Designing a minibinder against a Cardinium restriction enzyme domain protein

The target is a type I restriction enzyme R protein N-terminal domain-containing protein from Cardinium: MMQLTLPSFDYKTKQVLNKTYILDLVRKKYVLLTPEEWVRQHMLHYLIHYRSYPKGLCCLEKRIYNGMRYYRPDIMLCDKSGVTKMVVECKAPYIKLTHKTLGQMMQYNRQLMVNYLVVTNGITHFCWQWEQDLGCFQAINYIPIYQTCAMAR

The starting binder has 94 residues: MRYTLTLEAGGKRRTPSAVLKNGLLTAFFNTKDISGYYFAVIFDVDTGTFYFYAYSDDDDDDDEENFTMTVDSDTSFTVTDPDGDRYRFTLTEE

Co-folded model of the target and the binder:
Amino acid sequence: MMQLTLPSFDYKTKQVLNKTYILDLVRKKYVLLTPEEWVRQHMLHYLIHYRSYPKGLCCLEKRIYNGMRYYRPDIMLCDKSGVTKMVVECKAPYIKLTHKTLGQMMQYNRQLMVNYLVVTNGITHFCWQWEQDLGCFQAINYIPIYQTCAMAR
Amino acid sequence: MRYTLTLEAGGKRRTPSAVLKNGLLTAFFNTKDISGYYFAVIFDVDTGTFYFYAYSDDDDDDDEENFTMTVDSDTSFTVTDPDGDRYRFTLTEE
């Protein structure tokens, strides 16, 4: 698998019928190891162990409703009240994050009502923070720790 | 290297935070009070190309097709809405 710019960890894999499966840190089951799943599991590890996100407040590929349509982000990070505070979209490492990919995500957020938006291919990470005084997202160079994310308004 | 992207429209200037990553500069603009839209701009440093997106609260259509984009210079472009209102974007290196 490609080397990422995210911290490595002691991941678990197994082989079933010529296919490799990786243990999902959140759902506690083996899932097919794809290049995108490789990024997702590394991002989960980073969020949980390096940015202090509680594992139980991480949701994978869960649909959310914004009053008009359903969206299914790769990772959702919630506060203790169940309010979604951050969404993360993961792409395979060989997918270049182009203006089209980022533009789609930047438009996508208009109805998600989240405080943080992240798009990553495991090598490059684009992050935006909701700014209440401006009424829109602001580009940032970091992913917040859980405490900061959970207290965001 | 730091870049700033500024919008001038309706007698106002807006300079949101913009961050350069992997050759792409991204910024959001809340212009609902003058246009009814949010704008998103991406600048590709390697090609010198500006990309413009517009969206509103009330549907999921890509609304940038309703705007005409004119590149003014290597550091500036203008979009014009169907009513003829102009929104000028300027890139500044700091």

The site has two parts. One is a target helix bearing His99, Leu102, Met106 and Gln107, which lies against the binder's sheet. The other is the neighboring pair of target strands, including Phe126, Trp128 and the stretch from Gly135 to Ala139. Every structure and outcome here comes from a prediction model, without measurement, and real binding may differ. Each variant is built on the baseline, the best design so far, and compared with it.

We begin with V19T, Y51R and E64Q. The binder's Val19 rests on the target's Ala139, Ile140 and Asn141, its Tyr51 leans on target His99, and its Glu64 hydrogen-bonds to target Gln107. Predicted binding is much weaker, and the baseline stays. No reliable complex emerges. Making two packing residues more polar may be costly, but the three mutations cannot be separated.

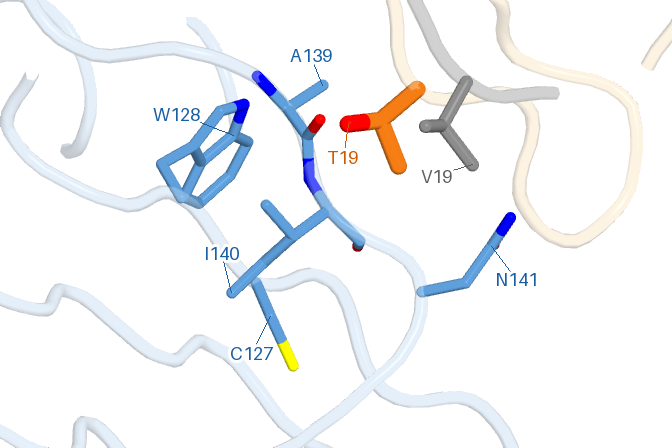
V19T, overlaid on the earlier pose near target Ala139, Ile140 and Asn141, with the old side chain gray, the new one orange and the target blue. Throughout, dashed lines are the polar contacts of just the one model drawn; some don't hold up in repeat predictions, and the text doesn't count them.

Next is S17A alone. The binder's Ser17 lies against target Gln138, bonds to it through the main chain, and also hydrogen-bonds to the backbone of target Ala139. The variant is a better predicted binder and becomes the baseline. Alanine keeps the Gln138 contacts but gives up the hydroxyl's bond, and hydrogen bonds to target Gly135 and Gln107 disappear elsewhere. The contacts do not explain the gain, though a hydroxyl here may cost more to strip of water than it repays.

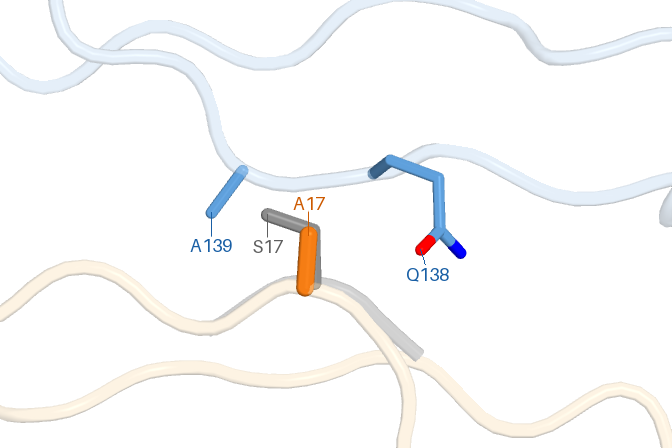
S17A beside target Gln138 and Ala139.

Now consider G10E, P16A, A17S and K21Q. Binder Gly10 has no lasting contact, Pro16 grazes target Gln138, and Ala17 bonds to that same glutamine. Binder Lys21 hydrogen-bonds to the target's His125 backbone and lies along Phe126 and Asn141. The result is a large predicted loss, with no dependable pose. Restoring serine undoes the earlier gain, and the shorter glutamine may fall short of His125.

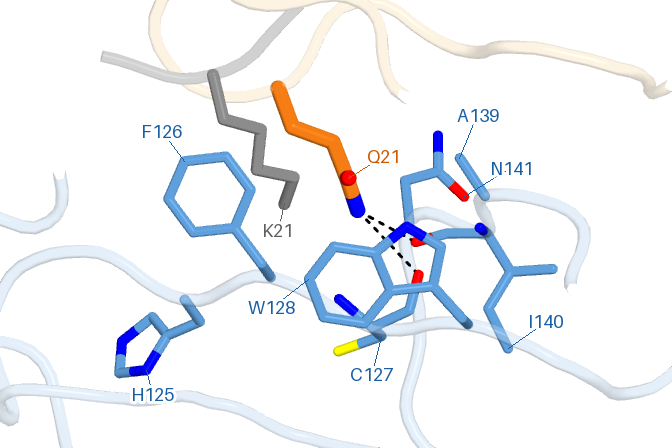
K21Q near target His125, Phe126 and Asn141.

The next variant combines V19I, T26A and D60P. Binder Val19 sits on target Ala139 through Asn141, Thr26 touches target Met106 and both contacts and hydrogen-bonds to Trp128, and Asp60 has no steady partner. Predicted binding is much stronger, and all three mutations are carried forward. Ile19 covers the same patch with a larger side chain. Ala26 stays against Trp128, now bonding through its backbone, and Pro60 meets target Met68 and Arg69. Nearby, binder Arg14 bonds to target Gly135, and Pro16 settles on Cys136 and Gln138. A closer nonpolar fit and a stiffer loop are plausible reasons, though no single mutation can claim the credit.

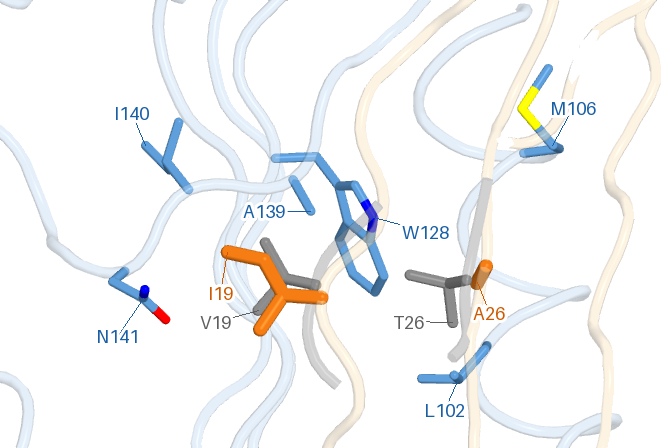
V19I and T26A among target Leu102, Met106, Trp128, Ala139 and Ile140.

Then come I42V, D59S and P60D. Binder Ile42 touches target His99, the Asp59 backbone bonds to target Arg110, and Pro60 rests on target Met68 and Arg69. Predicted binding is about the same, so we keep the baseline. Val42 adds contact with target Leu102, and Ser59 retains the backbone bond. Asp60 still reaches both of proline's partners, but a neighboring salt bridge to Arg69 is lost. Small gains and losses may cancel, and proline does not appear essential.

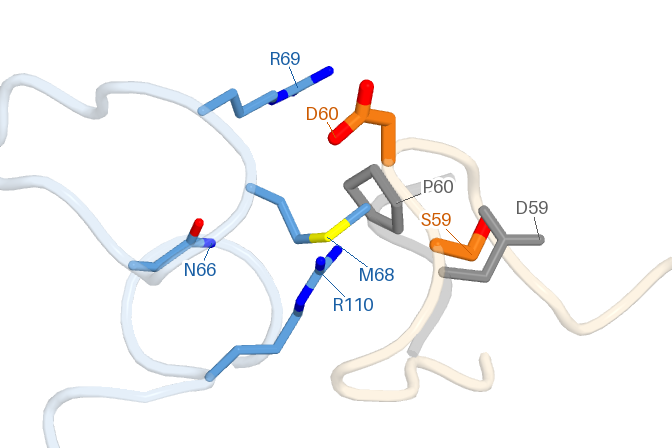
P60D and D59S near target Met68, Arg69 and Arg110.

Y51F removes the hydroxyl from the binder ring lying on target His99. The calculation shows no clear preference, and the baseline stands. Phenylalanine makes the same contact, suggesting that the ring does the work.

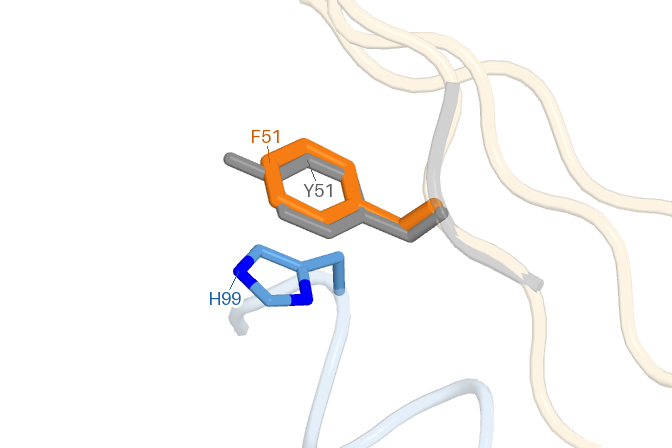
Y51F beside target His99.

We turn to T15P, A17E and Y55R. Binder Thr15 brushes target Leu134 and Gln138, while Ala17 makes backbone bonds with Gln138 and Ala139. Binder Tyr55 bonds to the target's Gly103 backbone and lies over Met106 and Gln107. This variant is strongly disfavored by the calculation, which cannot place it reliably. Proline could disrupt the binder strand, glutamate could crowd the strand pairing, and arginine loses the ring while bringing positive charge near target Arg110.

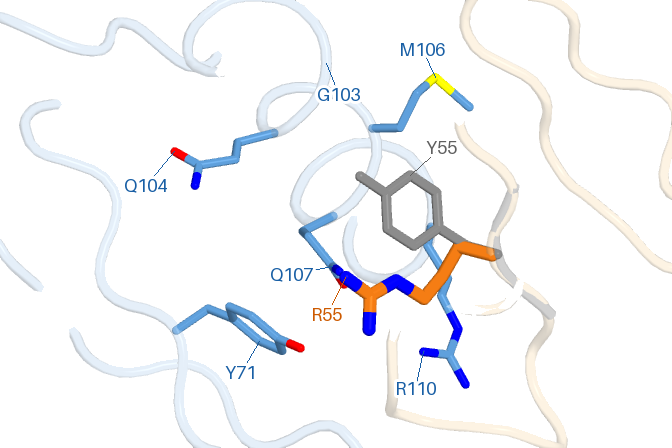
Y55R, overlaid on the earlier pose near target Gly103, Met106, Gln107 and Arg110.

Take A18I, L24A, A27S and F39M. Binder Ala18, Ala27 and Phe39 only skim the target, at Ala139, Phe137 and Met106 respectively, whereas Leu24 nestles against target Thr98, Leu102 and Phe126. The variant is a far poorer predicted binder, without a trustworthy pose. Shrinking the leucine probably leaves a nonpolar gap, although the other mutations could disturb the binder's own fold.

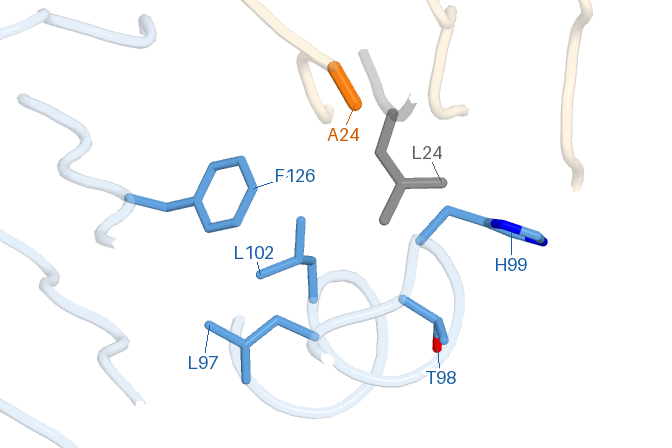
L24A near target Thr98, Leu102 and Phe126.

Another variant carries P16A, F28L and P60L. Binder Pro16 touches target Cys136 and Gln138, and Pro60 touches Met68 and Arg69. Binder Phe28 sits among target Leu102, Met106, Trp128 and Phe137. Predicted binding is far weaker. Ala16 keeps only Cys136, and Leu60 only a backbone bond to Arg69. Leu28 still pairs with Phe137 and touches Met106, but loses Leu102 and Trp128, so an underfilled hydrophobic pocket is a likely contributor.

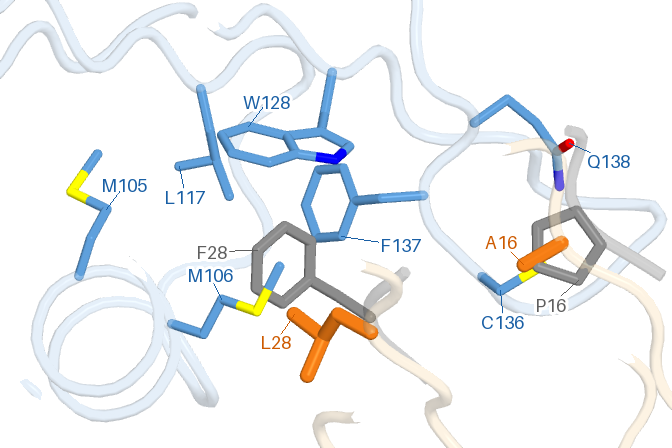
F28L and P16A near target Met106, Trp128, Cys136 and Phe137.

P16A also appears with L24I and I42N. Besides binder Pro16 on target Cys136 and Gln138, this changes Leu24, on target Thr98, Leu102 and Phe126, and Ile42, on target His99. We get a large predicted loss. Ala16 again holds only Cys136, and Ile24 hardly reaches the target, despite having leucine's size. Asn42 gains a hydrogen bond to the His99 backbone, which apparently cannot offset the looser nonpolar fit.

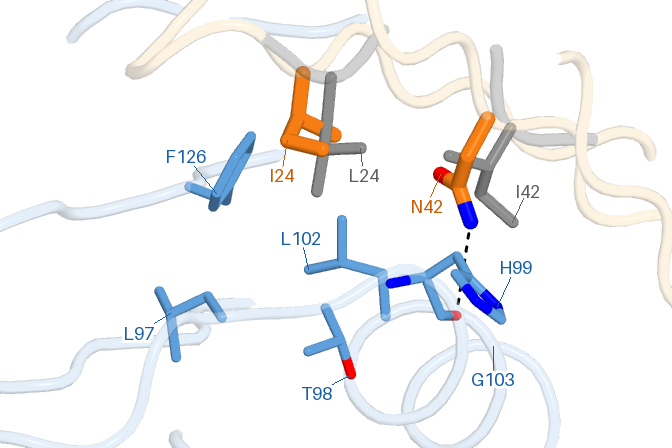
L24I and I42N near target Thr98, His99, Leu102 and Phe126.

Now we have I19V, N22L and L24Y. Binder Ile19 covers target Ala139 through Asn141, Asn22 brushes target Thr124, and Leu24 fills the space by target Leu102 and Phe126. This is expected to be a much weaker binder, and its placement is uncertain. Tyrosine may be too bulky. With the alanine and isoleucine variants, this hints that position 24 needs leucine's particular shape, although it is never mutated alone.

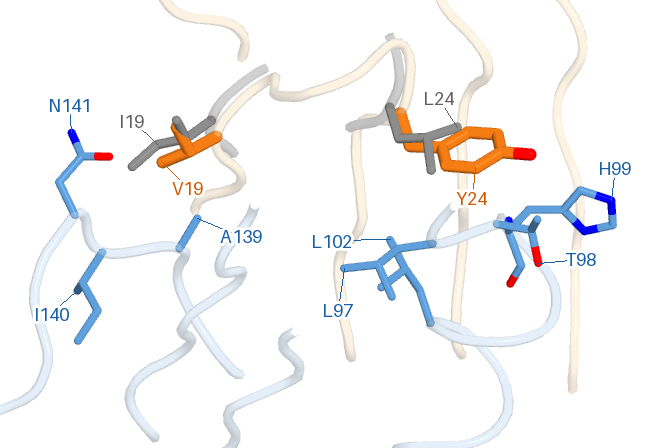
L24Y and I19V, overlaid on the earlier pose near target Thr98, Leu102, Ala139 and Ile140.

The following set is R14I, A17T, N22T and Y55N. Binder Arg14 bonds to the target's Gly135 backbone, Ala17 pairs with Gln138 and Ala139, and Asn22 grazes Thr124. Binder Tyr55 spans target Gly103, Met106 and Gln107. The calculation heavily disfavors the variant and finds no convincing complex. Threonine returns a hydroxyl to position 17, and asparagine is probably too small to replace the tyrosine ring.

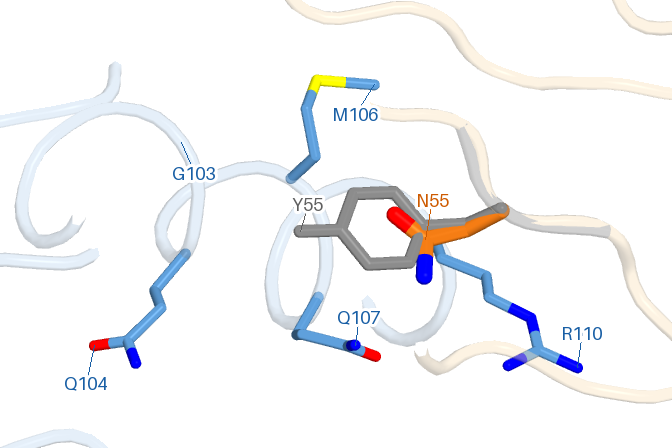
Y55N, overlaid on the earlier pose near target Gly103, Met106 and Gln107.

Next are A26F, F39M, I42H and D59E. Binder Ala26 sits against target Trp128, Phe39 skims Met106, Ile42 touches His99, and the Asp59 backbone bonds to Arg110. Predicted binding is much weaker, with no credible pose. Rings at positions 26 and 42 may crowd the place where the target helix meets the binder sheet.

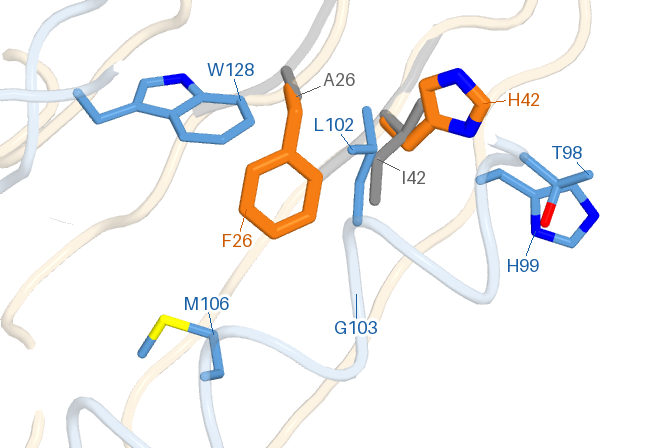
A26F and I42H, overlaid on the earlier pose near target His99, Leu102, Met106 and Trp128.

Consider P16A, F39L, I42V and Y51F. Binder Pro16 rests on target Cys136 and Gln138, Phe39 brushes target Met106, and Ile42 and Tyr51 both touch target His99. This is a predicted gain, and all four mutations enter the baseline. Ala16 keeps Cys136, while Leu39 and Phe51 match their predecessors' contacts. Val42 and binder Ala26 now reach target Leu102, and binder Phe28 adds Met105, although binder Leu24 loses Phe126. The helix may seat more snugly, but I42V has shown similar contacts without a gain, so the cause remains open. P16A is evidently tolerable, which points toward its companions in the earlier losses.

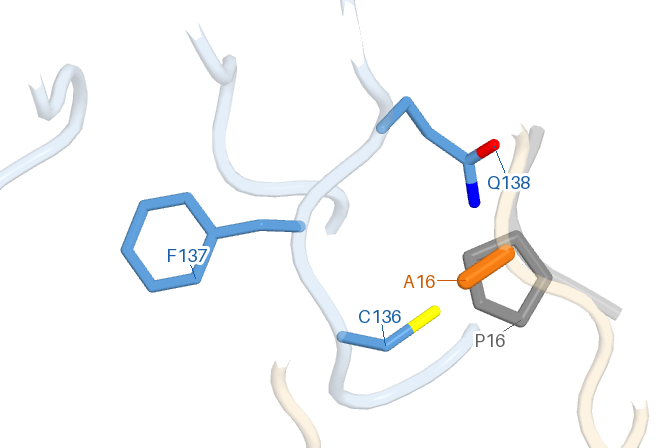
P16A near target Cys136, Phe137 and Gln138.

Y38Q replaces a binder tyrosine lying on target Met106 and Arg110. Predicted binding is essentially unchanged, and the baseline stays. Glutamine keeps Met106 and hydrogen-bonds to target Asn109, perhaps balancing the loss of Arg110 contacts and of a loop bond to Gln107.

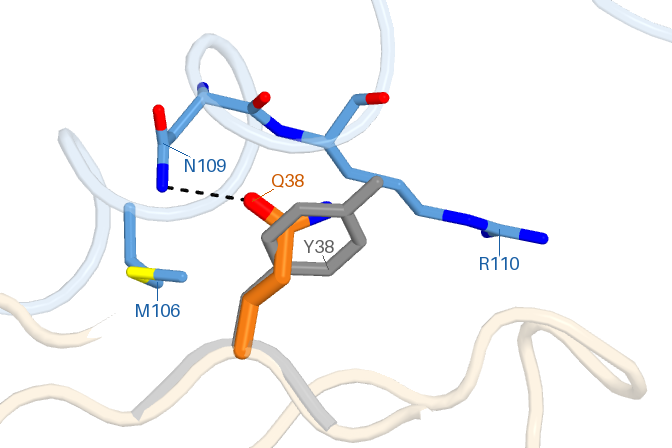
Y38Q near target Met106, Asn109 and Arg110.

The best design carries P16A, S17A, V19I, T26A, F39L, I42V, Y51F and D60P, and is expected to be a much stronger binder than the starting one: MRYTLTLEAGGKRRTAAAILKNGLLAAFFNTKDISGYYLAVVFDVDTGTFFFYAYSDDDPDDDEENFTMTVDSDTSFTVTDPDGDRYRFTLTEE

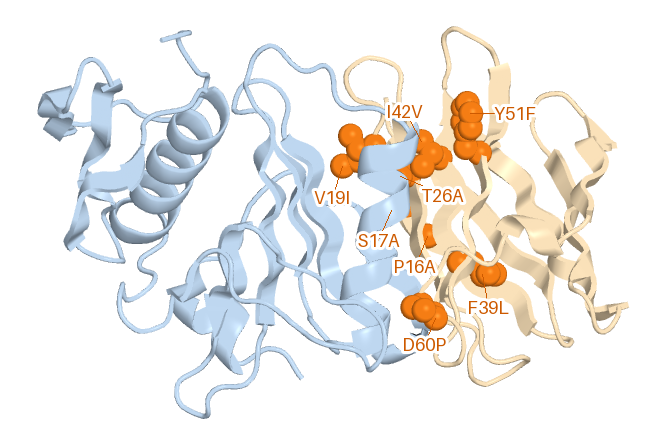
The final complex, with the target pale blue, the binder pale orange and the side chains changed from the start as orange spheres.

So what does this target want? The predictions favor a nonpolar center, with binder Phe28 in the pocket around target Met106, Trp128 and Phe137, and Leu24 against target Thr98 and Leu102. They favor alanine at binder position 26, valine or isoleucine at 42, and rings at 51 and 55 along the target helix. Beside the target's edge strand, where backbone bonds hold the chains together, they favor Ala17 and Ile19. Binder positions 38, 59 and 60 seem more forgiving. The things to avoid, inferred mostly from combined mutations, are reshaping Leu24, shrinking Phe28, adding bulk at 26, and putting polar or charged side chains at 17, 19 or 42, or in place of those two rings.